# Editing a minibinder against an FMN-binding domain-containing protein

Target, an FMN-binding domain-containing protein from Bacillota: MKKYLMFLLILSQLQFTSCMKREVIYKEGSYIGIGEGHIGTIKISLVTDSYSIKEIKVLEDEEIPVIAEIVYKKIPKEVIRKNSGEVEAVTGATYTSRGLIDAINDALNKARINNNQ

Starting binder, 76 residues: MSPEDAREAERLKQLFLAAFENFLRAQSVKMKKIYAKQAMSYLKNYLIVKGYSKKKIKRYARELRQMQEKNIAAAQ

Predicted starting complex, target first:
């Protein structure tokens, strides 16, 4: 009985150890990022789990409304899909795109586990 | 905002997006300037219907003009 219980506990730990052996990219959480857009500061929230960007919301901006709407639809979608802040600017909206991308990368720098791995 | 204003704002938004796309795709400076004027007019009217202050409308118009001018200069 005691040998089999220990063996089951060891097997359970091997399952968790296997998960822990995968390189965790992010500290799971919610992060604020700030960037300078075309007109003013863009503030976003970014949610990660340990491996993926899950959600990006624009909290504050002063960008040109209709143009900003295009950028805020496209850029977060691409960042989540690629799991990376290295995405292309929206054609014709370069400054707003760069500000949003900078805000996203600001949040990702806070989320990333990079210096000990 | 009234339902009529919301419909007008949506119409102006779609007209702006069309003019802006035409501006980006135009292959000549002449056509770019025509579409730039159309896009600017639609944006200003959209912002008026949405109730933006005169100060904010001037600010957004200035920023759009700057973007358009940089795009036109790059196409020359």
């Amino acid at each position: 009985m005691k040998k089999y219980l220990m063996f089951l506990l060891i097997l359970s730990q091997l399952q968790f150890t296997s998960c822990m052996k995968r390189e965790v990219i992010y500290k799971e959480g919610s992060y604020i990022g700030i960037g300078e857009g075309h007109i003013g500061t863009i503030k976003i929230s970014l949610v990660t789990d340990s491996y993926s960007i899950k959600e990006i919301k624009v909290l504050e901006d002063e960008e040109i409304p209709v143009i900003a709407e295009i950028v805020y639809k496209k850029i977060p979608k691409e960042v989540i899909r690629k799991n990376s802040g290295e995405v292309e600017a929206v054609t014709g909206a370069t400054y707003t795109s760069r500000g949003l991308i900078d805000a996203i990368n600001d949040a990702l720098n806070k989320a990333r586990i990079n210096n000990n791995q | 905002m009234s339902p009529e204003d919301a419909r007008e704002a949506e119409r102006l938004k779609q007209l702006f997006l069309a003019a802006f796309e035409n501006f980006l795709r135009a292959q000549s400076v002449k056509m770019k300037k025509i579409y730039a004027k159309q896009a600017m007019s639609y944006l200003k009217n959209y912002l008026i219907v949405k109730g933006y202050s005169k100060k904010k409308i001037k600010r957004y118009a200035r920023e759009l003009r700057q973007m358009q001018e940089k795009n036109i200069a790059a196409a020359q």

The site centers on a hydrophobic stretch of the target, running from loop residue I64 into helical P65, V66, I67 and I70. Around it lie the acidic E62, E63 and E69, along with H38, I39, G92 and Y95. Three binder helices contribute to the interface. All structures and binding outcomes here are computed, not measured.

## Mutant 1: F20→Q

Binder F20, on helix 1, rests against target I67 and G92. If you make F20→Q, predicted binding goes down, so F20 stays. The mutant cannot be placed reliably on the target. A flexible, polar amide is probably a poor substitute for a ring against I67.

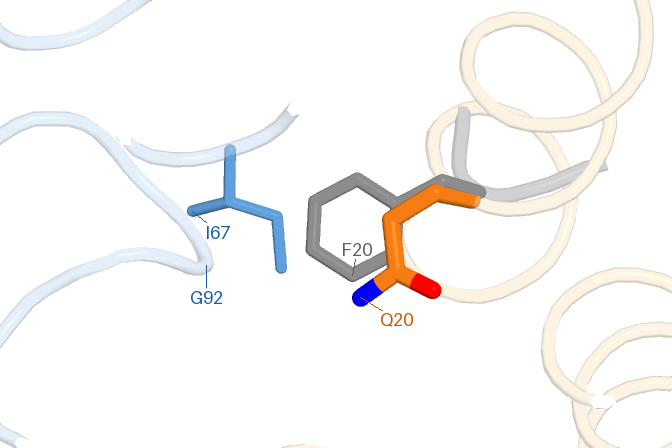
F20→Q laid onto the earlier design's pose, with the old side chain gray, the new one orange, and target I67 and G92 blue. The close-ups each come from a single predicted structure, whose polar contacts are dashed; the text follows the consensus of the predictions, so the two can differ.

## Mutant 2: Y60→W

Binder Y60, on helix 3, lies against target I39, I64 and P65. Y60→W is modeled here, and it appears to enhance binding, making this the best design so far.

W60 packs against target I64 and P65 and hydrogen-bonds to the backbone of target E62. The indole's broad face and NH donor plausibly outweigh two losses elsewhere: binder Y52 leaves target P65, and binder E63 loses its hydrogen bond to target H38.

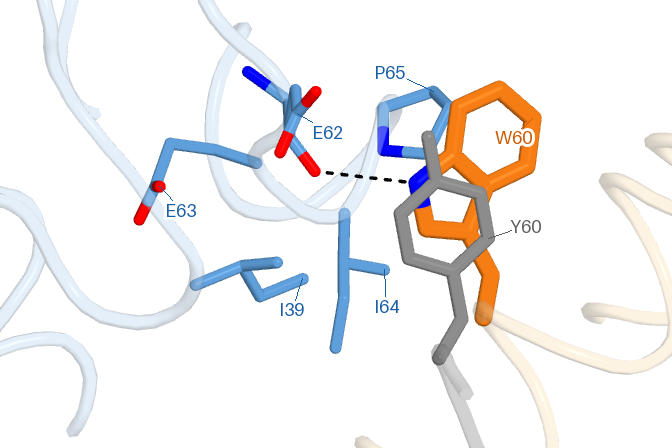
Y60→W beside target I39, E62, E63, I64 and P65.

## Mutant 3: K70→E

Binder K70, on helix 3, hydrogen-bonds to target Y95 in the starting design but has no lasting contact in the best design so far. When K70→E is modeled, the complex is about as stable as before, and the edit is not kept. E70 only grazes target Y95, which suggests that charge matters little here.

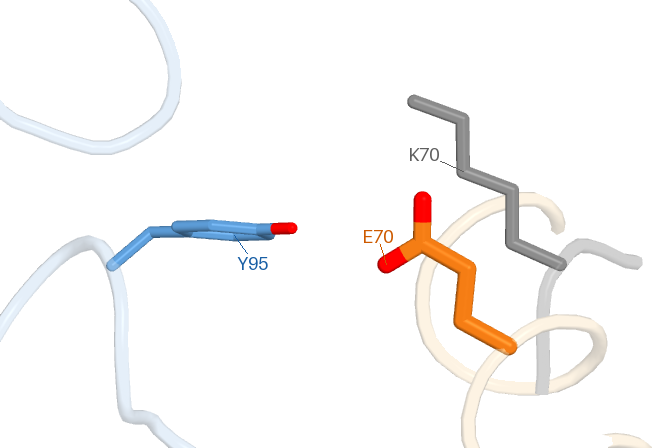
K70→E with target Y95.

## Mutant 4: K44→E

Binder K44, on helix 2, makes no persistent contact with the target. The K44→E variant, modeled in the complex, is seemingly no different as a binder, so K44 remains. Glutamate finds no partner either, the likely reason the charge reversal is tolerated.

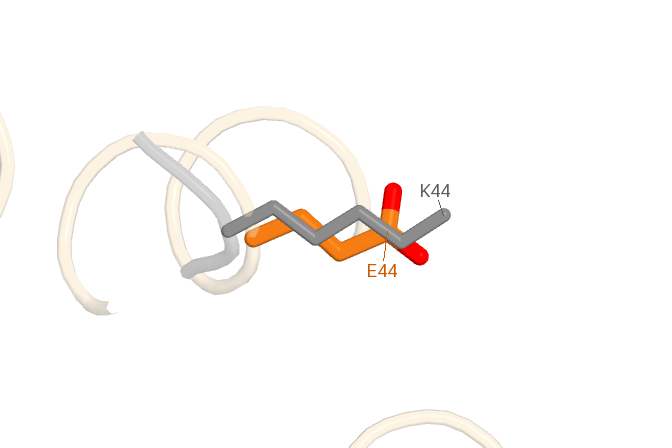
K44→E, with no target residue near enough to draw.

## Mutant 5: L64→P

Binder L64, on helix 3, brushes target I64 and I67. Predicted binding verdict for L64→P: greatly worsened, and the edit is dropped. No dependable binding arrangement emerges. Proline lacks the backbone NH that a helix needs, so it may distort the segment carrying binder R59 and W60.

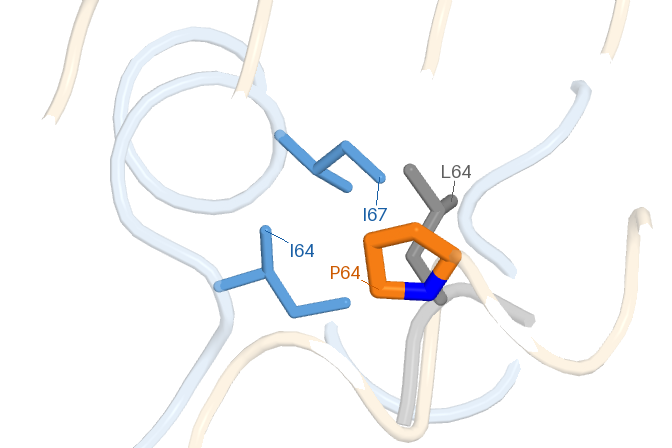
L64→P laid onto the earlier design's pose, with target I64 and I67.

## Mutant 6: F20→I

In the best design so far, binder F20 leans on target I67. As far as predicted binding goes, F20→I is highly detrimental, and F20 is retained. I20 holds no steady contact with the target. Hydrophobicity alone seems insufficient, as the short, branched side chain lacks the ring's reach.

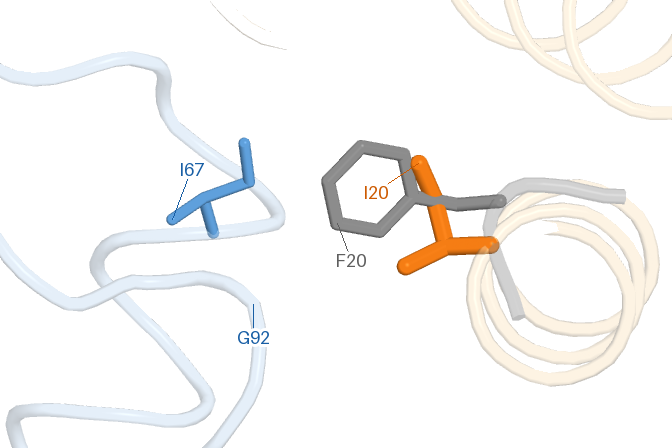
F20→I near target I67 and G92.

## Mutant 7: R59→H

Binder R59, on helix 3, forms a salt bridge with target E62. If you make R59→H, computed binding drops sharply, so arginine stays. The mutant's position on the target is uncertain. Histidine, shorter and mostly uncharged, probably cannot maintain the bridge.

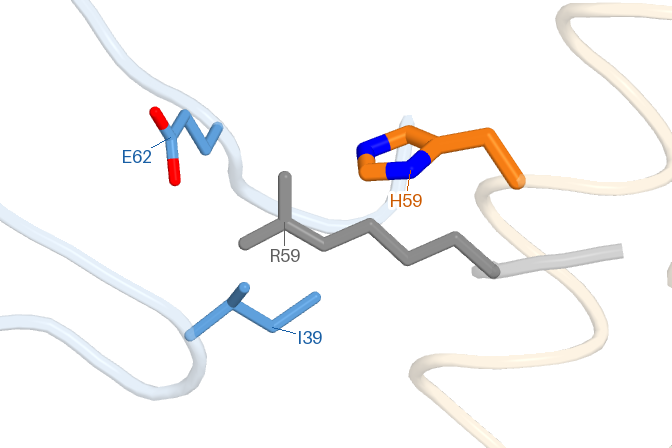
R59→H with target I39 and E62.

## Mutant 8: W60→I

Binder W60 covers target I64 and P65 and hydrogen-bonds to the backbone of target E62. What is modeled is W60→I, and it appears to impair binding severely; it is set aside. There is no trustworthy complex to inspect, but losing both the broad ring and its hydrogen-bond donor is a likely cause.

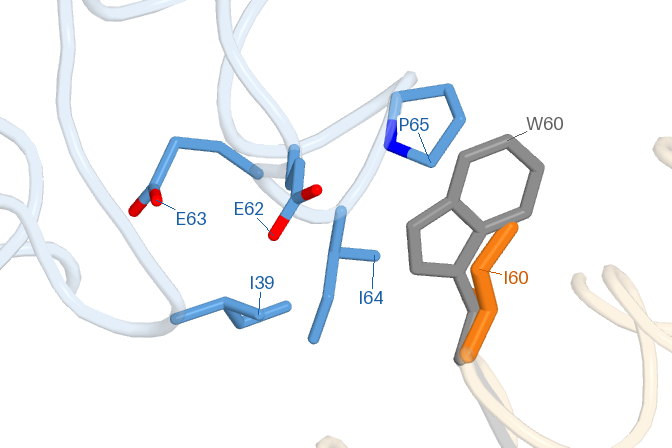
W60→I laid onto the earlier design's pose, with target I39, E62, E63, I64 and P65.

## Mutant 9: L17→D

Binder L17, on helix 1, sits against target V66 and I70. When L17→D is modeled, the complex is strongly destabilized, and leucine is kept. The mutant settles into no clear binding mode. Burying a carboxylate against these nonpolar side chains would presumably cost it its water with nothing in return.

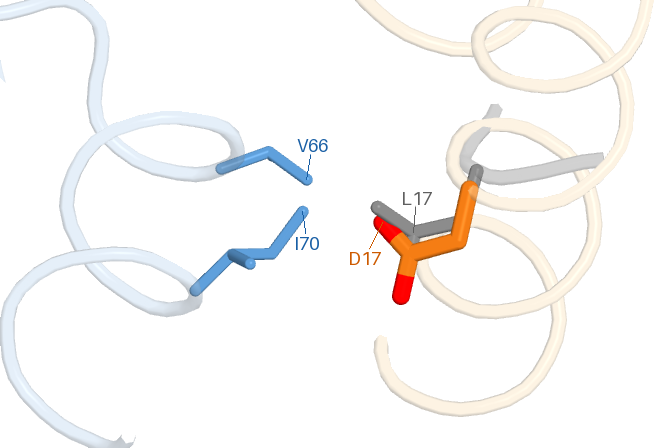
L17→D near target V66 and I70.

## Mutant 10: F20→Y

The ring of binder F20 contacts target I67. The modeled F20→Y variant is seemingly a stronger binder, and it becomes the best design so far, carrying F20→Y + Y60→W.

Y20 keeps the packing on target I67 and adds a hydrogen bond to the backbone of target G92. Binder W60 also gains one to the backbone of target E63. Unlike glutamine or isoleucine, tyrosine appears to preserve the aromatic fit while placing a polar tip within reach of the loop.

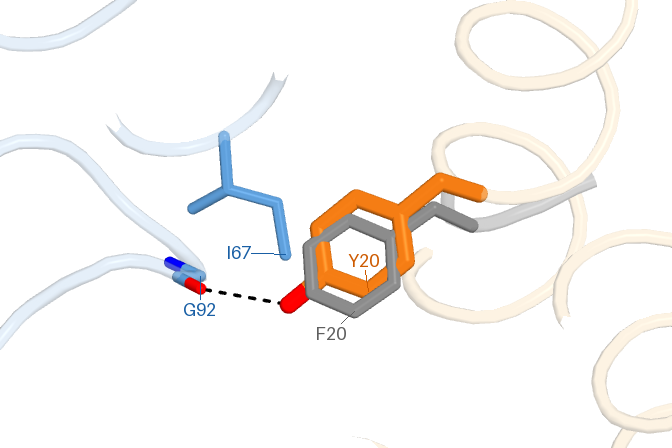
F20→Y beside target I67 and G92.

## Mutant 11: K70→E

With Y20 in place, binder K70 still has no regular partner on the target. Predicted binding verdict for K70→E in this background: essentially steady, so K70 remains. Glutamate again just skims target Y95, consistent with a peripheral position.

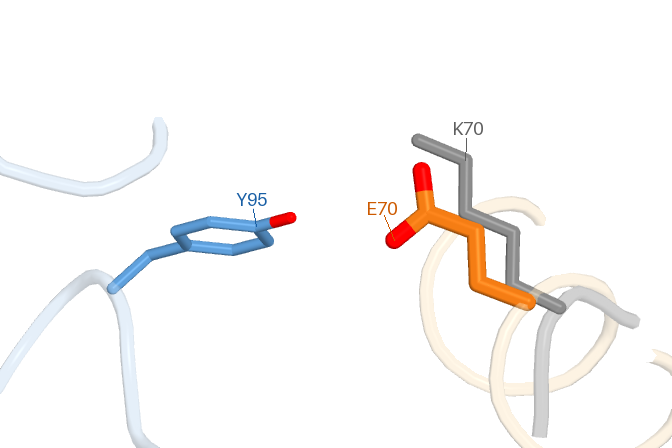
K70→E alongside target Y95.

## Mutant 12: L24→E

Binder L24, on helix 1, lies over target G92. For computed binding, L24→E is very detrimental, and it is discarded. E24 makes only glancing contact with target T91 and G92. Glycine leaves the loop's backbone exposed, and a nonpolar side chain likely covers it better than a carboxylate that favors water.

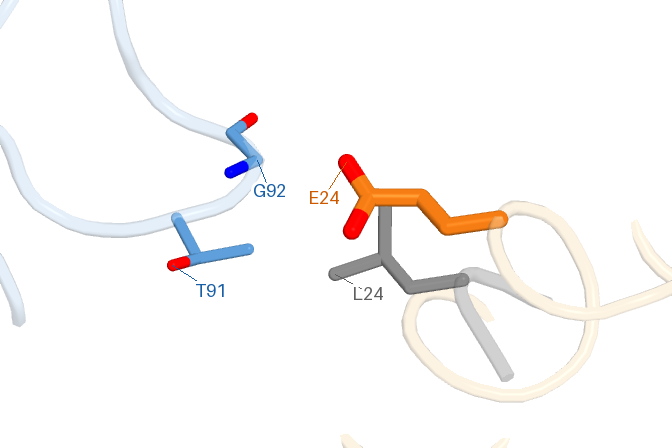
L24→E with target T91 and G92.

## Mutant 13: L64→W

Binder L64 is in light contact with target I64 and I67. If you make L64→W, predicted binding falls steeply, so leucine stays.

W64 does pack against target I64, and binder Y20, Y52 and M67 gain contacts with target G92, P65 and Y95, respectively. However, binder K13 and L17 come off target V66, and binder W60 loses its hydrogen bond to the backbone of target E63. The bulky ring may shift the binder away from contacts worth more than those it gains.

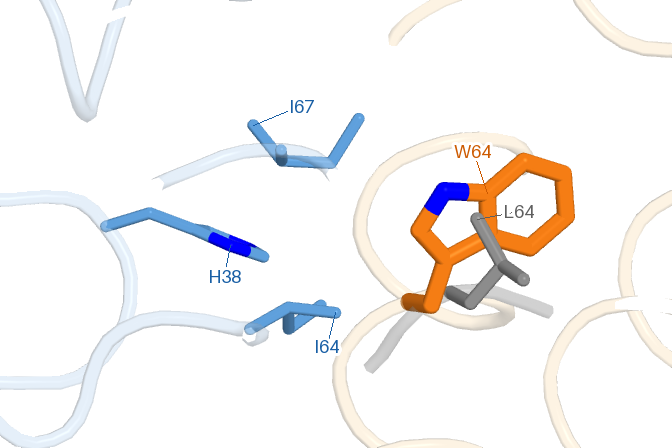
L64→W among target H38, I64 and I67.

## Mutant 14: W60→K

Binder W60 now hydrogen-bonds to the target backbone at E62 and E63, besides covering target I64 and P65. The modeled edit is W60→K, and it appears to weaken binding greatly; W60 is retained. No convincing docked structure results. Despite the acidic residues nearby, a positive charge seems no replacement for a large aromatic surface.

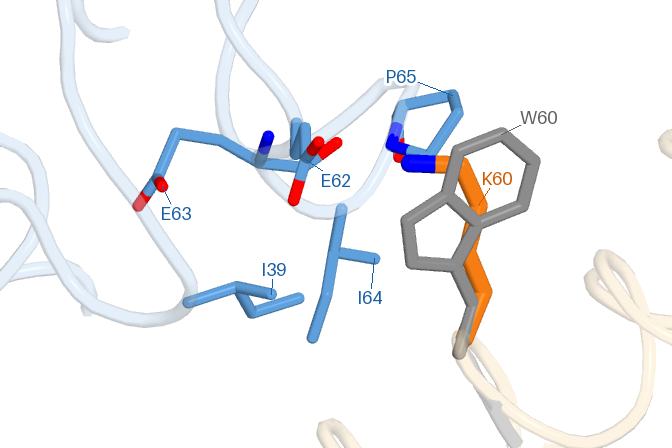
W60→K laid onto the earlier design's pose, with target I39, E62, E63, I64 and P65.

## Mutant 15: Y46→M

Binder Y46, on helix 2, presses against target V66. When Y46→M is modeled, the complex is heavily destabilized, and the edit is left behind. M46 still contacts target V66, while binder W60 loses its hydrogen bond to the backbone of target E63. The rigid ring may help position the helices, but the contacts do not fully explain so large a drop.

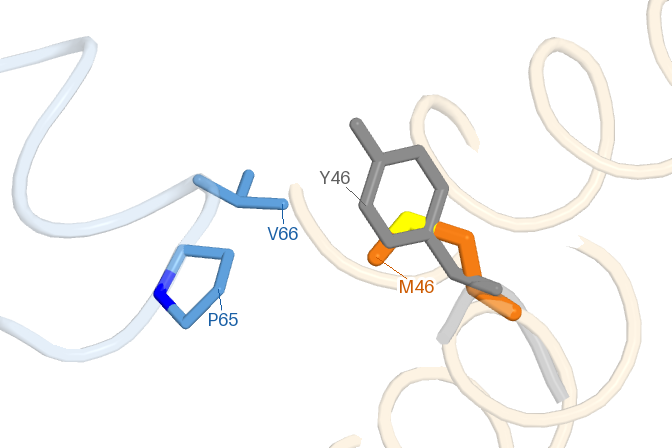
Y46→M near target P65 and V66.

## Mutant 16: R59→Y

Binder R59 still pairs with the carboxylate of target E62. The modeled R59→Y variant is seemingly a much weaker binder and is not adopted. Its placement is unresolved. As with histidine, the loss of a long, positively charged side chain is the probable reason.

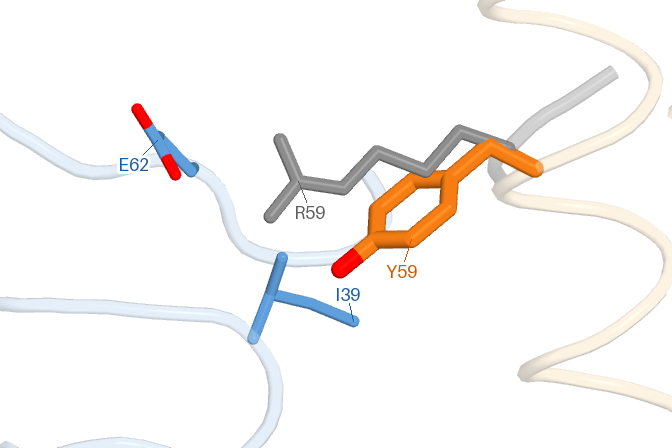
R59→Y beside target I39 and E62.

## Mutant 17: E63→G

The binder's own E63, on helix 3, rests on target I39. Predicted binding verdict for E63→G: greatly improved, and the edit is carried forward.

The backbone of G63 hydrogen-bonds to target H38, and binder R59 regains its hydrogen bond to the backbone of target I39. Binder Y20 and Y52 pick up packing on target G92 and P65, respectively, although binder L17 leaves target I70. Glycine usually costs helix stability, but removing the side chain may let the target's H38–I39 loop approach. It may also ease repulsion from target E62.

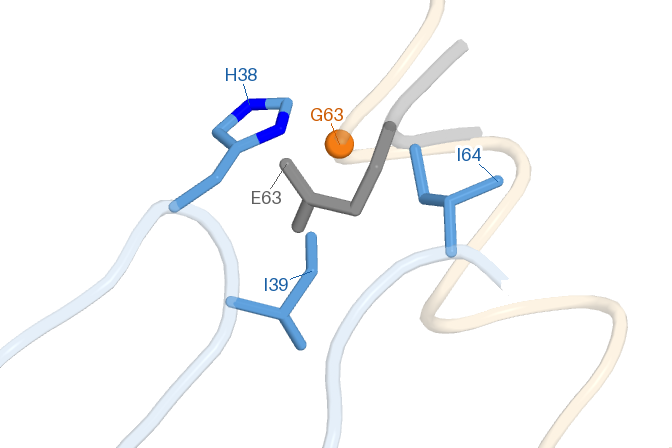
E63→G with target H38, I39 and I64.

## The final design

The best design overall carries F20→Y + Y60→W + E63→G. It is predicted to bind far better than the start, with a confidently modeled interface.

Final binder: MSPEDAREAERLKQLFLAAYENFLRAQSVKMKKIYAKQAMSYLKNYLIVKGYSKKKIKRWARGLRQMQEKNIAAAQ

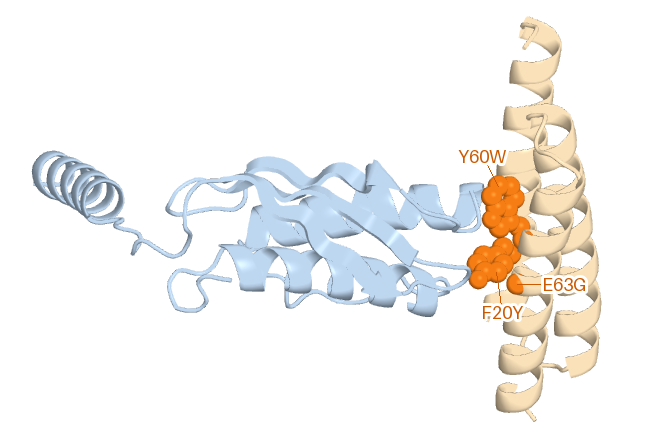
The whole final complex, with the target pale blue, the binder pale orange, and side chains that differ from the start as orange spheres.

## What this target wants from a binder

The predictions favor nonpolar cover over target I64 through I67, with hydrogen bonds to the flanking loops. On the binder, tryptophan at 60 and tyrosine at 20 each supply both. Arginine is preferred at binder position 59, opposite target E62, as are leucine at 17 and tyrosine at 46 against target V66, and leucine at 24 over target G92. At binder position 63, glycine is strongly favored over glutamate.

The predictions argue against nonaromatic replacements at binder positions 20, 46 and 60, acidic residues at 17 and 24, and histidine or tyrosine at 59. Binder position 64 favors leucine over helix-breaking proline or bulky tryptophan, even though leucine's own contact is slight. Positions 44 and 70, which engage the target little or not at all, accept either lysine or glutamate.